# Designing a minibinder against a Paraburkholderia needle E component

The chemical problem at this site was a helical surface on which greasy side chains lay among acids, bases and amides. A binder had to cover the nonpolar parts while accommodating their polar neighbors. The target was the E component of the type III secretion needle from Paraburkholderia, possibly just one domain of it, and the binder was a 73-residue design with two helices.

Target sequence: MNLDDEMRDLRQADDAISAAQSRIGRQFELLQALDRDGHNTGQAEKLLAEMQKALQVMIQYRATIAAAIDSIKAKKL

Starting binder: VLDEVFEWIREERREVERFLERVDKSLAHVESAGNRSEKEYLKRRLQRYLRSLDEFEEEAEEEEREEAARAAQ

In silico complex, binder last:
Amino acid sequence: MNLDDEMRDLRQADDAISAAQSRIGRQFELLQALDRDGHNTGQAEKLLAEMQKALQVMIQYRATIAAAIDSIKAKKL
Amino acid sequence: VLDEVFEWIREERREVERFLERVDKSLAHVESAGNRSEKEYLKRRLQRYLRSLDEFEEEAEEEEREEAARAAQ
Repeated sequence: MNLDDEMRDLRQADDAISAAQSRIGRQFELLQALDRDGHNTGQAEKLLAEMQKALQVMIQYRATIAAAIDSIKAKKL
Repeated sequence: VLDEVFEWIREERREVERFLERVDKSLAHVESAGNRSEKEYLKRRLQRYLRSLDEFEEEAEEEEREEAARAAQ
């Protein structure tokens, strides 16, 4: 894996994390709307929890890429 | 509100599947066991999320059928 590949992966992870944070916000709004309309919210609540867990794993994945980039740069210097 | 839910589900599935494809491509180039393990854990977490999304869709479809049944009475 070279630096260009790692930097591409980092940008893609950052974009995905930002999008996931936005989607968590919209999911919360949908959950509130379902509740107001008297619909069952159990699966929406479960899904929100799974979104939060997925986001945490994505952040760790990004940290791993960032560390690999730092390691590559350190070896070049 | 159910129409908004279905549209949101479609968009979310598309975005997660797109990111999952990118993770798969990154796995093809992994050189260390540690990085592979973390990427595979991310992949499994995303697949679990897709299953949870399917369960949410199934519930929303059931709610829609119940609304249609009440409206037909």

All structures and binding changes here were computed by a prediction model, and none was measured. Each step made one mutation in the working design, meaning the best one up to that point.

## The Y61 region and the target's N-terminal end

Step 1 changed L to W at position 42, in the binder's second helix, where the leucine lay against target V57, M58 and Y61. In terms of predicted binding, this was a large step backward from the starting design. The tryptophan kept V57 and Y61, left M58, reached T64 and hydrogen bonded to Q60. Far away, binder V1, L2 and V5 lost contacts with target D37, H39 and L34. The ring may have been too bulky to sit where leucine did, shifting the whole binder, so L42 stayed.

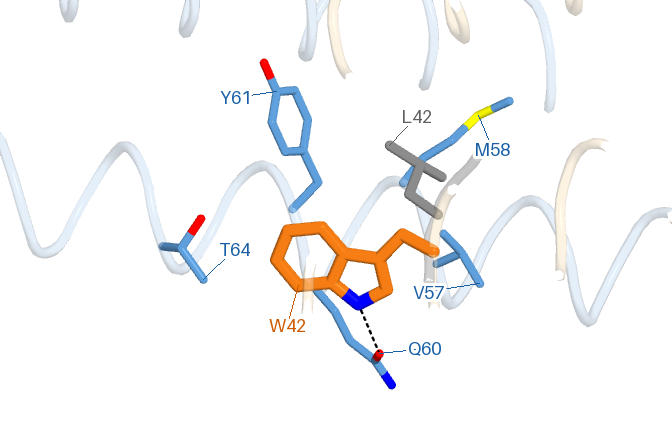
L to W at binder position 42, with the old side chain in gray, the new one in orange, and target V57, M58, Q60, Y61 and T64 in blue. Each close-up shows one of several predicted models, with close polar atoms joined by dashes; the text counts only contacts that most of the models share.

Step 2 changed H to R at position 29, in the first helix, where the histidine only grazed target M1. The model said this strengthened the interface. The arginine lay along target D5 and formed salt bridges with D5, E6 and D9. A long, positive side chain suited that acidic cluster, apparently enough to outweigh the nearby target R8 and the loss of the bonds that binder S26 and K39 had made to D9. R29 was carried forward.

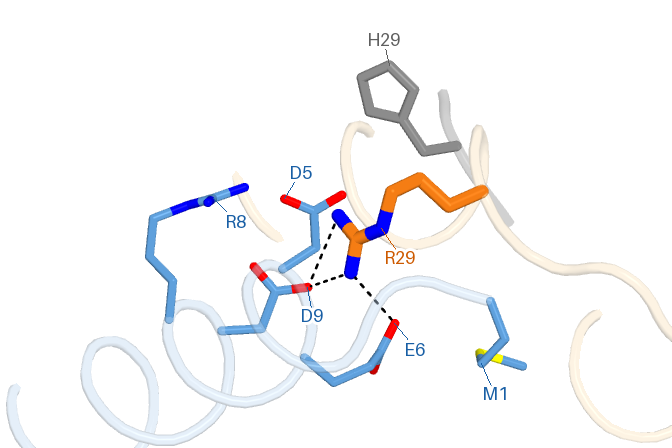
H to R at binder position 29, with target M1, D5, E6, R8 and D9.

## Along the target's helix from K46 to Q60, and across to R23

Step 3 changed F to H at position 56, in the second helix, where the phenylalanine rested on target L47. My guess from the prediction was that binding stayed about the same. The histidine kept L47 and also touched K46, suggesting that a smaller, more polar ring could cover this spot. The working design kept F56.

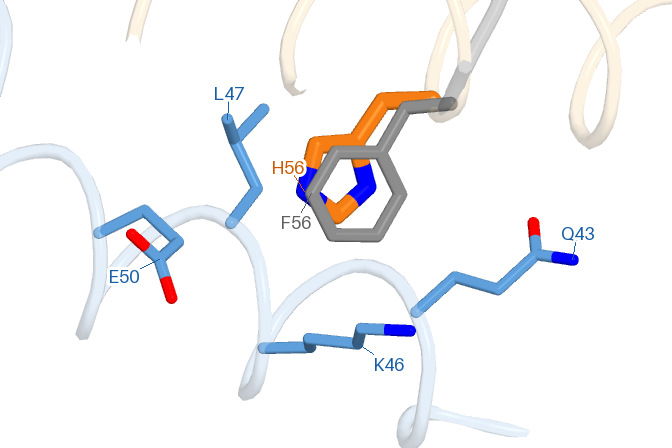
F to H at binder position 56, with target Q43, K46, L47 and E50.

Step 4 changed R to W at position 45, also in the second helix. The arginine lay across target V57 and hydrogen bonded to Q60. On the matter of this mutation, predicted binding suffered. The tryptophan touched K53, A54 and V57 but gave up the bond to Q60. Touching more of the target did not help, perhaps because a broad, rigid ring fitted less comfortably than a flexible chain. It was dropped.

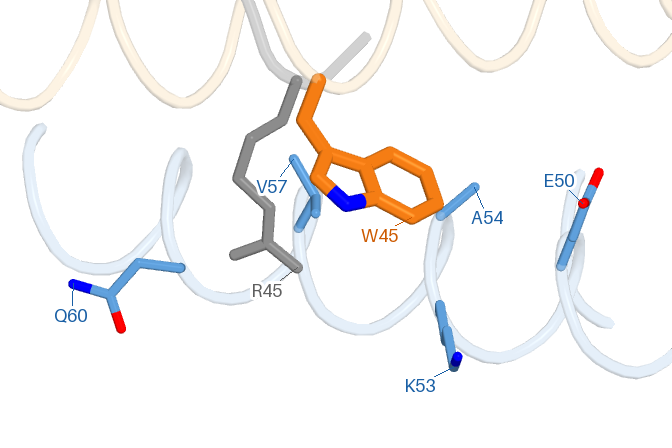
R to W at binder position 45, with target E50, K53, A54, V57 and Q60.

Step 5 changed R to K at position 45, again replacing the arginine that met target V57 and Q60. The computed summary was a neutral change. Lysine kept the V57 contact without the hydrogen bond, so losing that bond was unlikely to explain the tryptophan result by itself. R45 remained.

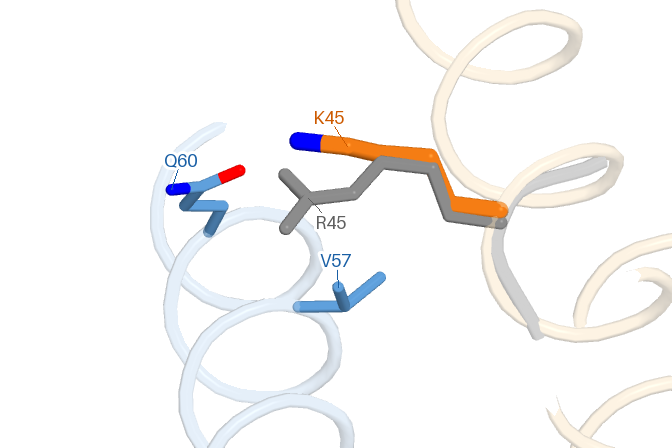
R to K at binder position 45, with target V57 and Q60.

Step 6 changed E to G at position 15, in the first helix, where the glutamate leaned on target R23. If this mutation were made, the model suggested, binding would probably be untouched. Glycine hardly reached R23, and binder E11 lost its contact with that residue too. Those contacts seemed to contribute little, and E15 was retained.

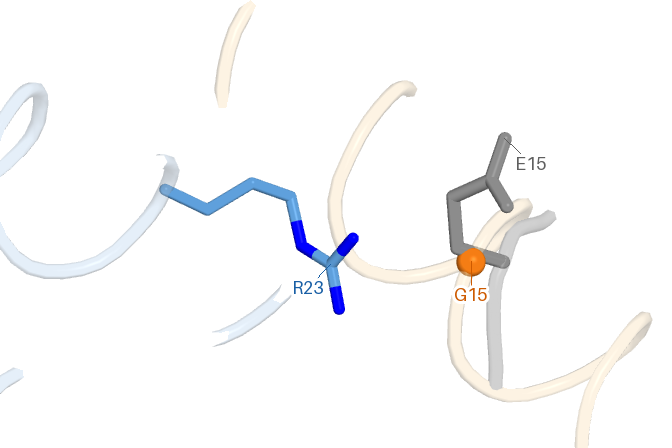
E to G at binder position 15, with target R23.

Step 7 changed Y to R at position 49, in the second helix, where the tyrosine covered target E50, M51 and A54. In terms of predicted binding, this was an improvement over the working design. The arginine formed a salt bridge with E50 and lay against K53 and A54, despite sharing K53's positive charge. In the first helix, binder W8, I9 and E12 gained contacts with target R26, L47 and M51, respectively. Pairing with E50 probably suited this spot better than covering it with a ring, although the repacking may also have helped. R49 joined the working design.

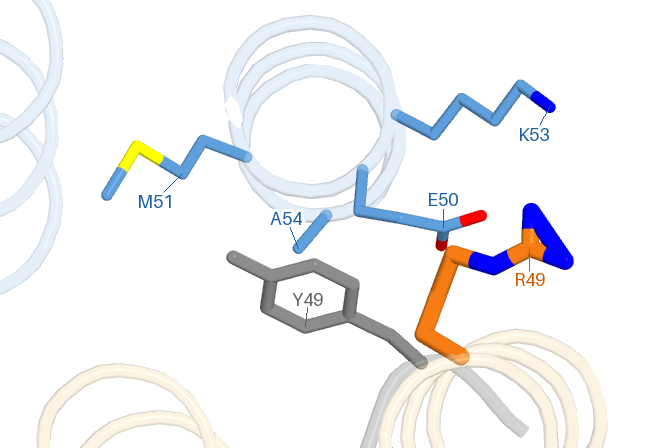
Y to R at binder position 49, with target E50, M51, K53 and A54.

Step 8 changed F to R at position 56, where the phenylalanine now touched target Q43, K46 and L47. The model said this left the interface about as strong as before. The arginine moved off Q43 and L47 to lie against K46 and E50, with no salt bridge, while binder A60 picked up Q43. As with histidine, the position seemed tolerant of a polar replacement. F56 stayed.

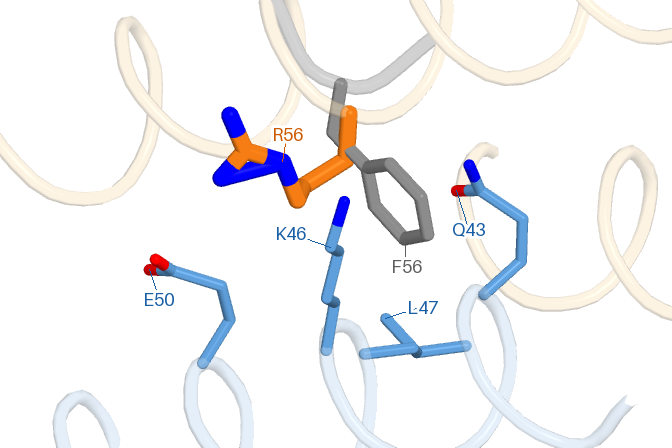
F to R at binder position 56, with target Q43, K46, L47 and E50.

## The binder's first helix and the start of its second

Step 9 changed S to A at position 26, where the serine hydrogen bonded to target Y61. My reading of the prediction was that binding did not change. Alanine had no hydroxyl to offer and only brushed D9 and Y61. The bond was probably worth little, as is common when water can supply an alternative partner. The serine was kept.

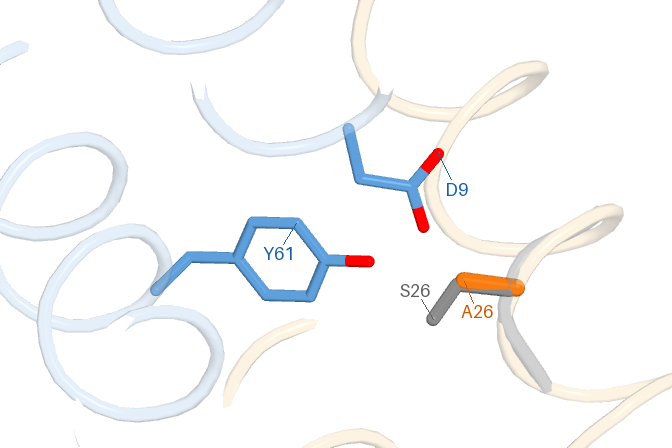
S to A at binder position 26, with target D9 and Y61.

Step 10 changed W to N at position 8, where the tryptophan spread over target R26, Q27 and L30. As for modelled binding, it was essentially unaffected. The asparagine hydrogen bonded to Q27, while binder E4 reached target L30 and binder V5 reached A44. These new contacts may have made up for the missing ring. W8 remained in the working design.

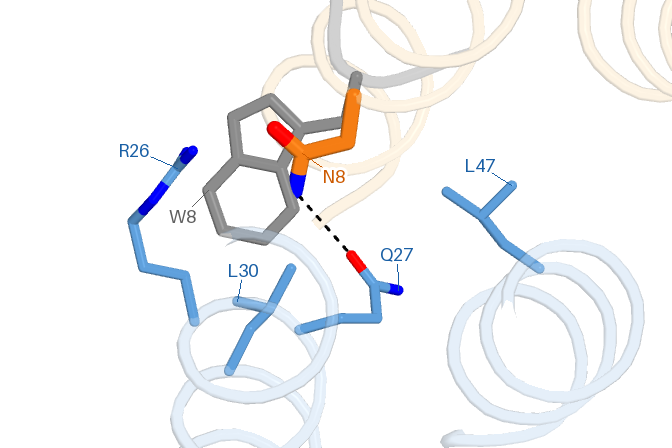
W to N at binder position 8, with target R26, Q27, L30 and L47.

Step 11 changed R to E at position 22, where the arginine made only glancing contact with target Q12, A16 and Y61. In summary, the prediction was neutral. The glutamate was similarly loose against Q12 and Y61. With uncharged target residues as neighbors, the sign of the charge apparently mattered little. The mutation was not kept.

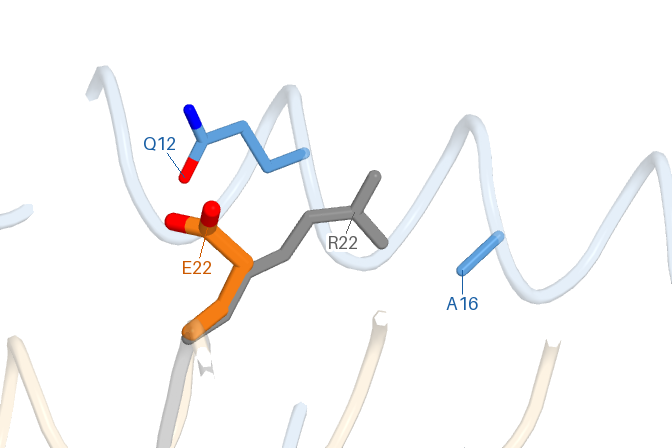
R to E at binder position 22, with target Q12 and A16.

Step 12 changed N to P at position 35, near the start of the second helix, where the asparagine had no consistent contact with the target. With this mutation, predicted binding would be much the same. The proline made no lasting contact either, and helices often tolerate proline in their first turn. N35 stayed.

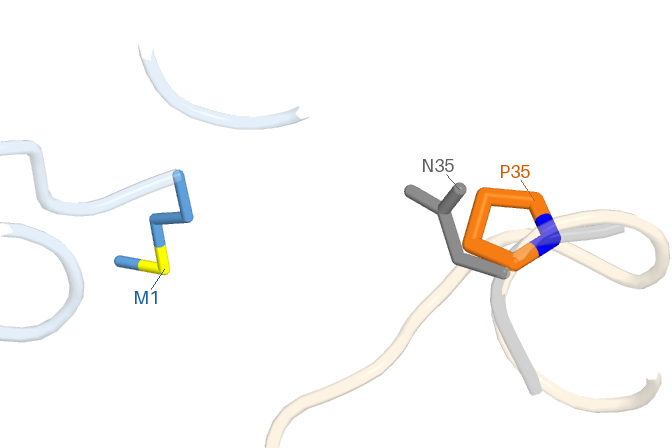
N to P at binder position 35, with target M1.

Step 13 changed R to L at position 22, replacing the arginine that skimmed target Q12, A16 and Y61. For binding, the model rated this a gain over the working design. The leucine settled against Q12. Elsewhere, binder W8 moved from target R26 and Q27 to L47, which binder I9 no longer touched. Since glutamate had made no difference, the likely benefit was a compact, nonpolar side chain that could rest on the glutamine's carbon chain, though the shift around W8 could have contributed. L22 was carried forward.

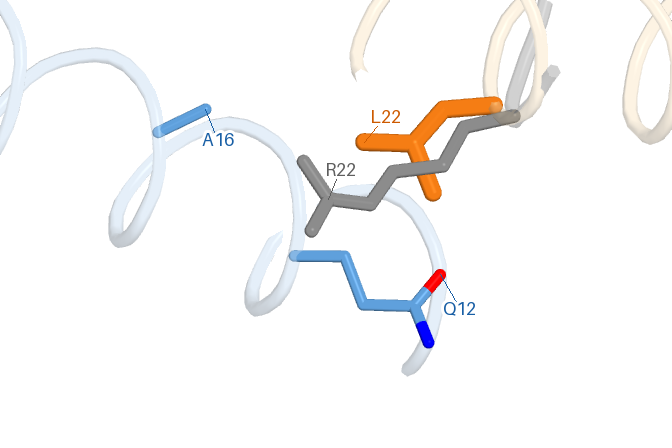
R to L at binder position 22, with target Q12 and A16.

## The binder's second helix, facing T64, V57 and E50

Step 14 changed E to R at position 38, where the glutamate lay against target T64. According to the model, the strength of the interface was preserved. The arginine touched the same threonine, so this was probably a simple surface contact with no preference for either charge. E38 was retained.

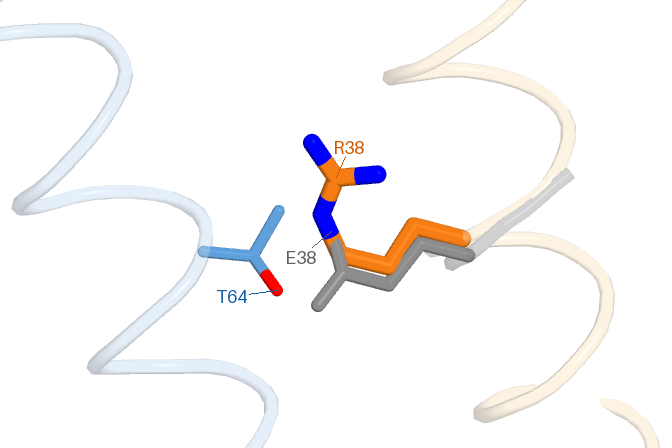
E to R at binder position 38, with target T64.

Step 15 changed R to Q at position 45, where the arginine still crossed target V57 and bonded to Q60. Going by the prediction, I expected no real change in binding. Like lysine, glutamine held on to V57 and lost the hydrogen bond. Together with the tryptophan result, this suggested that a slim, flexible chain mattered more here than the charge or the bond. R45 stayed.

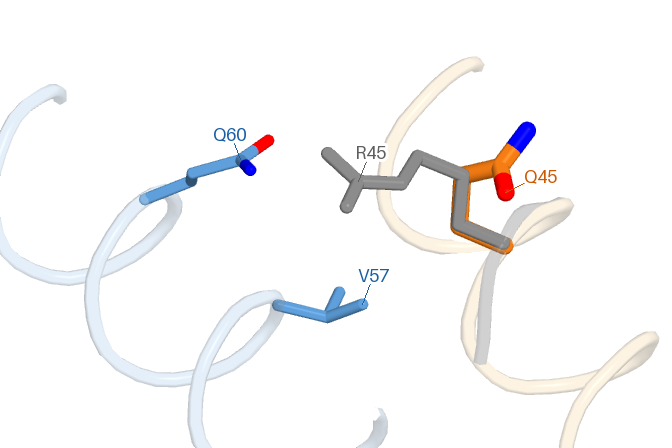
R to Q at binder position 45, with target V57 and Q60.

Step 16 changed L to F at position 53, where the leucine sat against target E50. On this mutation, computed binding suffered badly. The phenylalanine kept E50 and added L47, but binder S52 lost its hydrogen bond to E50 and binder V5 lost target Q43. The contacts did not fully explain so large a drop, though the ring may have crowded the interface. L53 was kept.

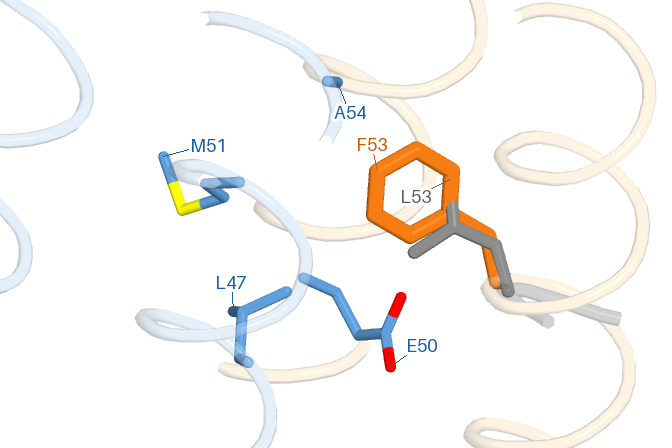
L to F at binder position 53, with target L47, E50, M51 and A54.

## The assembled interface

The best design overall came from step 13 and carried H to R at position 29, Y to R at position 49 and R to L at position 22. It was predicted to bind far better than the starting design, with a confidently modelled interface.

Final binder: VLDEVFEWIREERREVERFLELVDKSLARVESAGNRSEKEYLKRRLQRRLRSLDEFEEEAEEEEREEAARAAQ

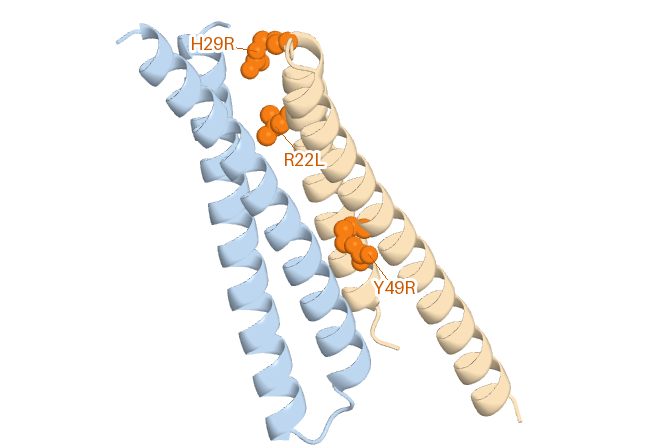
The whole final complex, with the target in pale blue, the binder in pale orange and the side chains that differ from the start as orange spheres.

The predictions favored arginine where the binder faced available acids: at position 29 for target D5, E6 and D9, and at position 49 for target E50. They also favored a compact, nonpolar side chain at position 22, against target Q12. Between these sites, binder F19 covered target A13, A16, M58 and Y61, although it was never varied.

Along the second helix, the predictions favored keeping leucine at positions 42 and 53 and a flexible chain such as R, K or Q at position 45. Binder positions 8, 15, 26, 35, 38 and 56 tolerated the replacements tried without gaining from them. The thing to avoid was a large aromatic ring at position 42, 45 or 53, facing the target's helix from L47 to T64, where each one tried reached new target residues yet weakened predicted binding.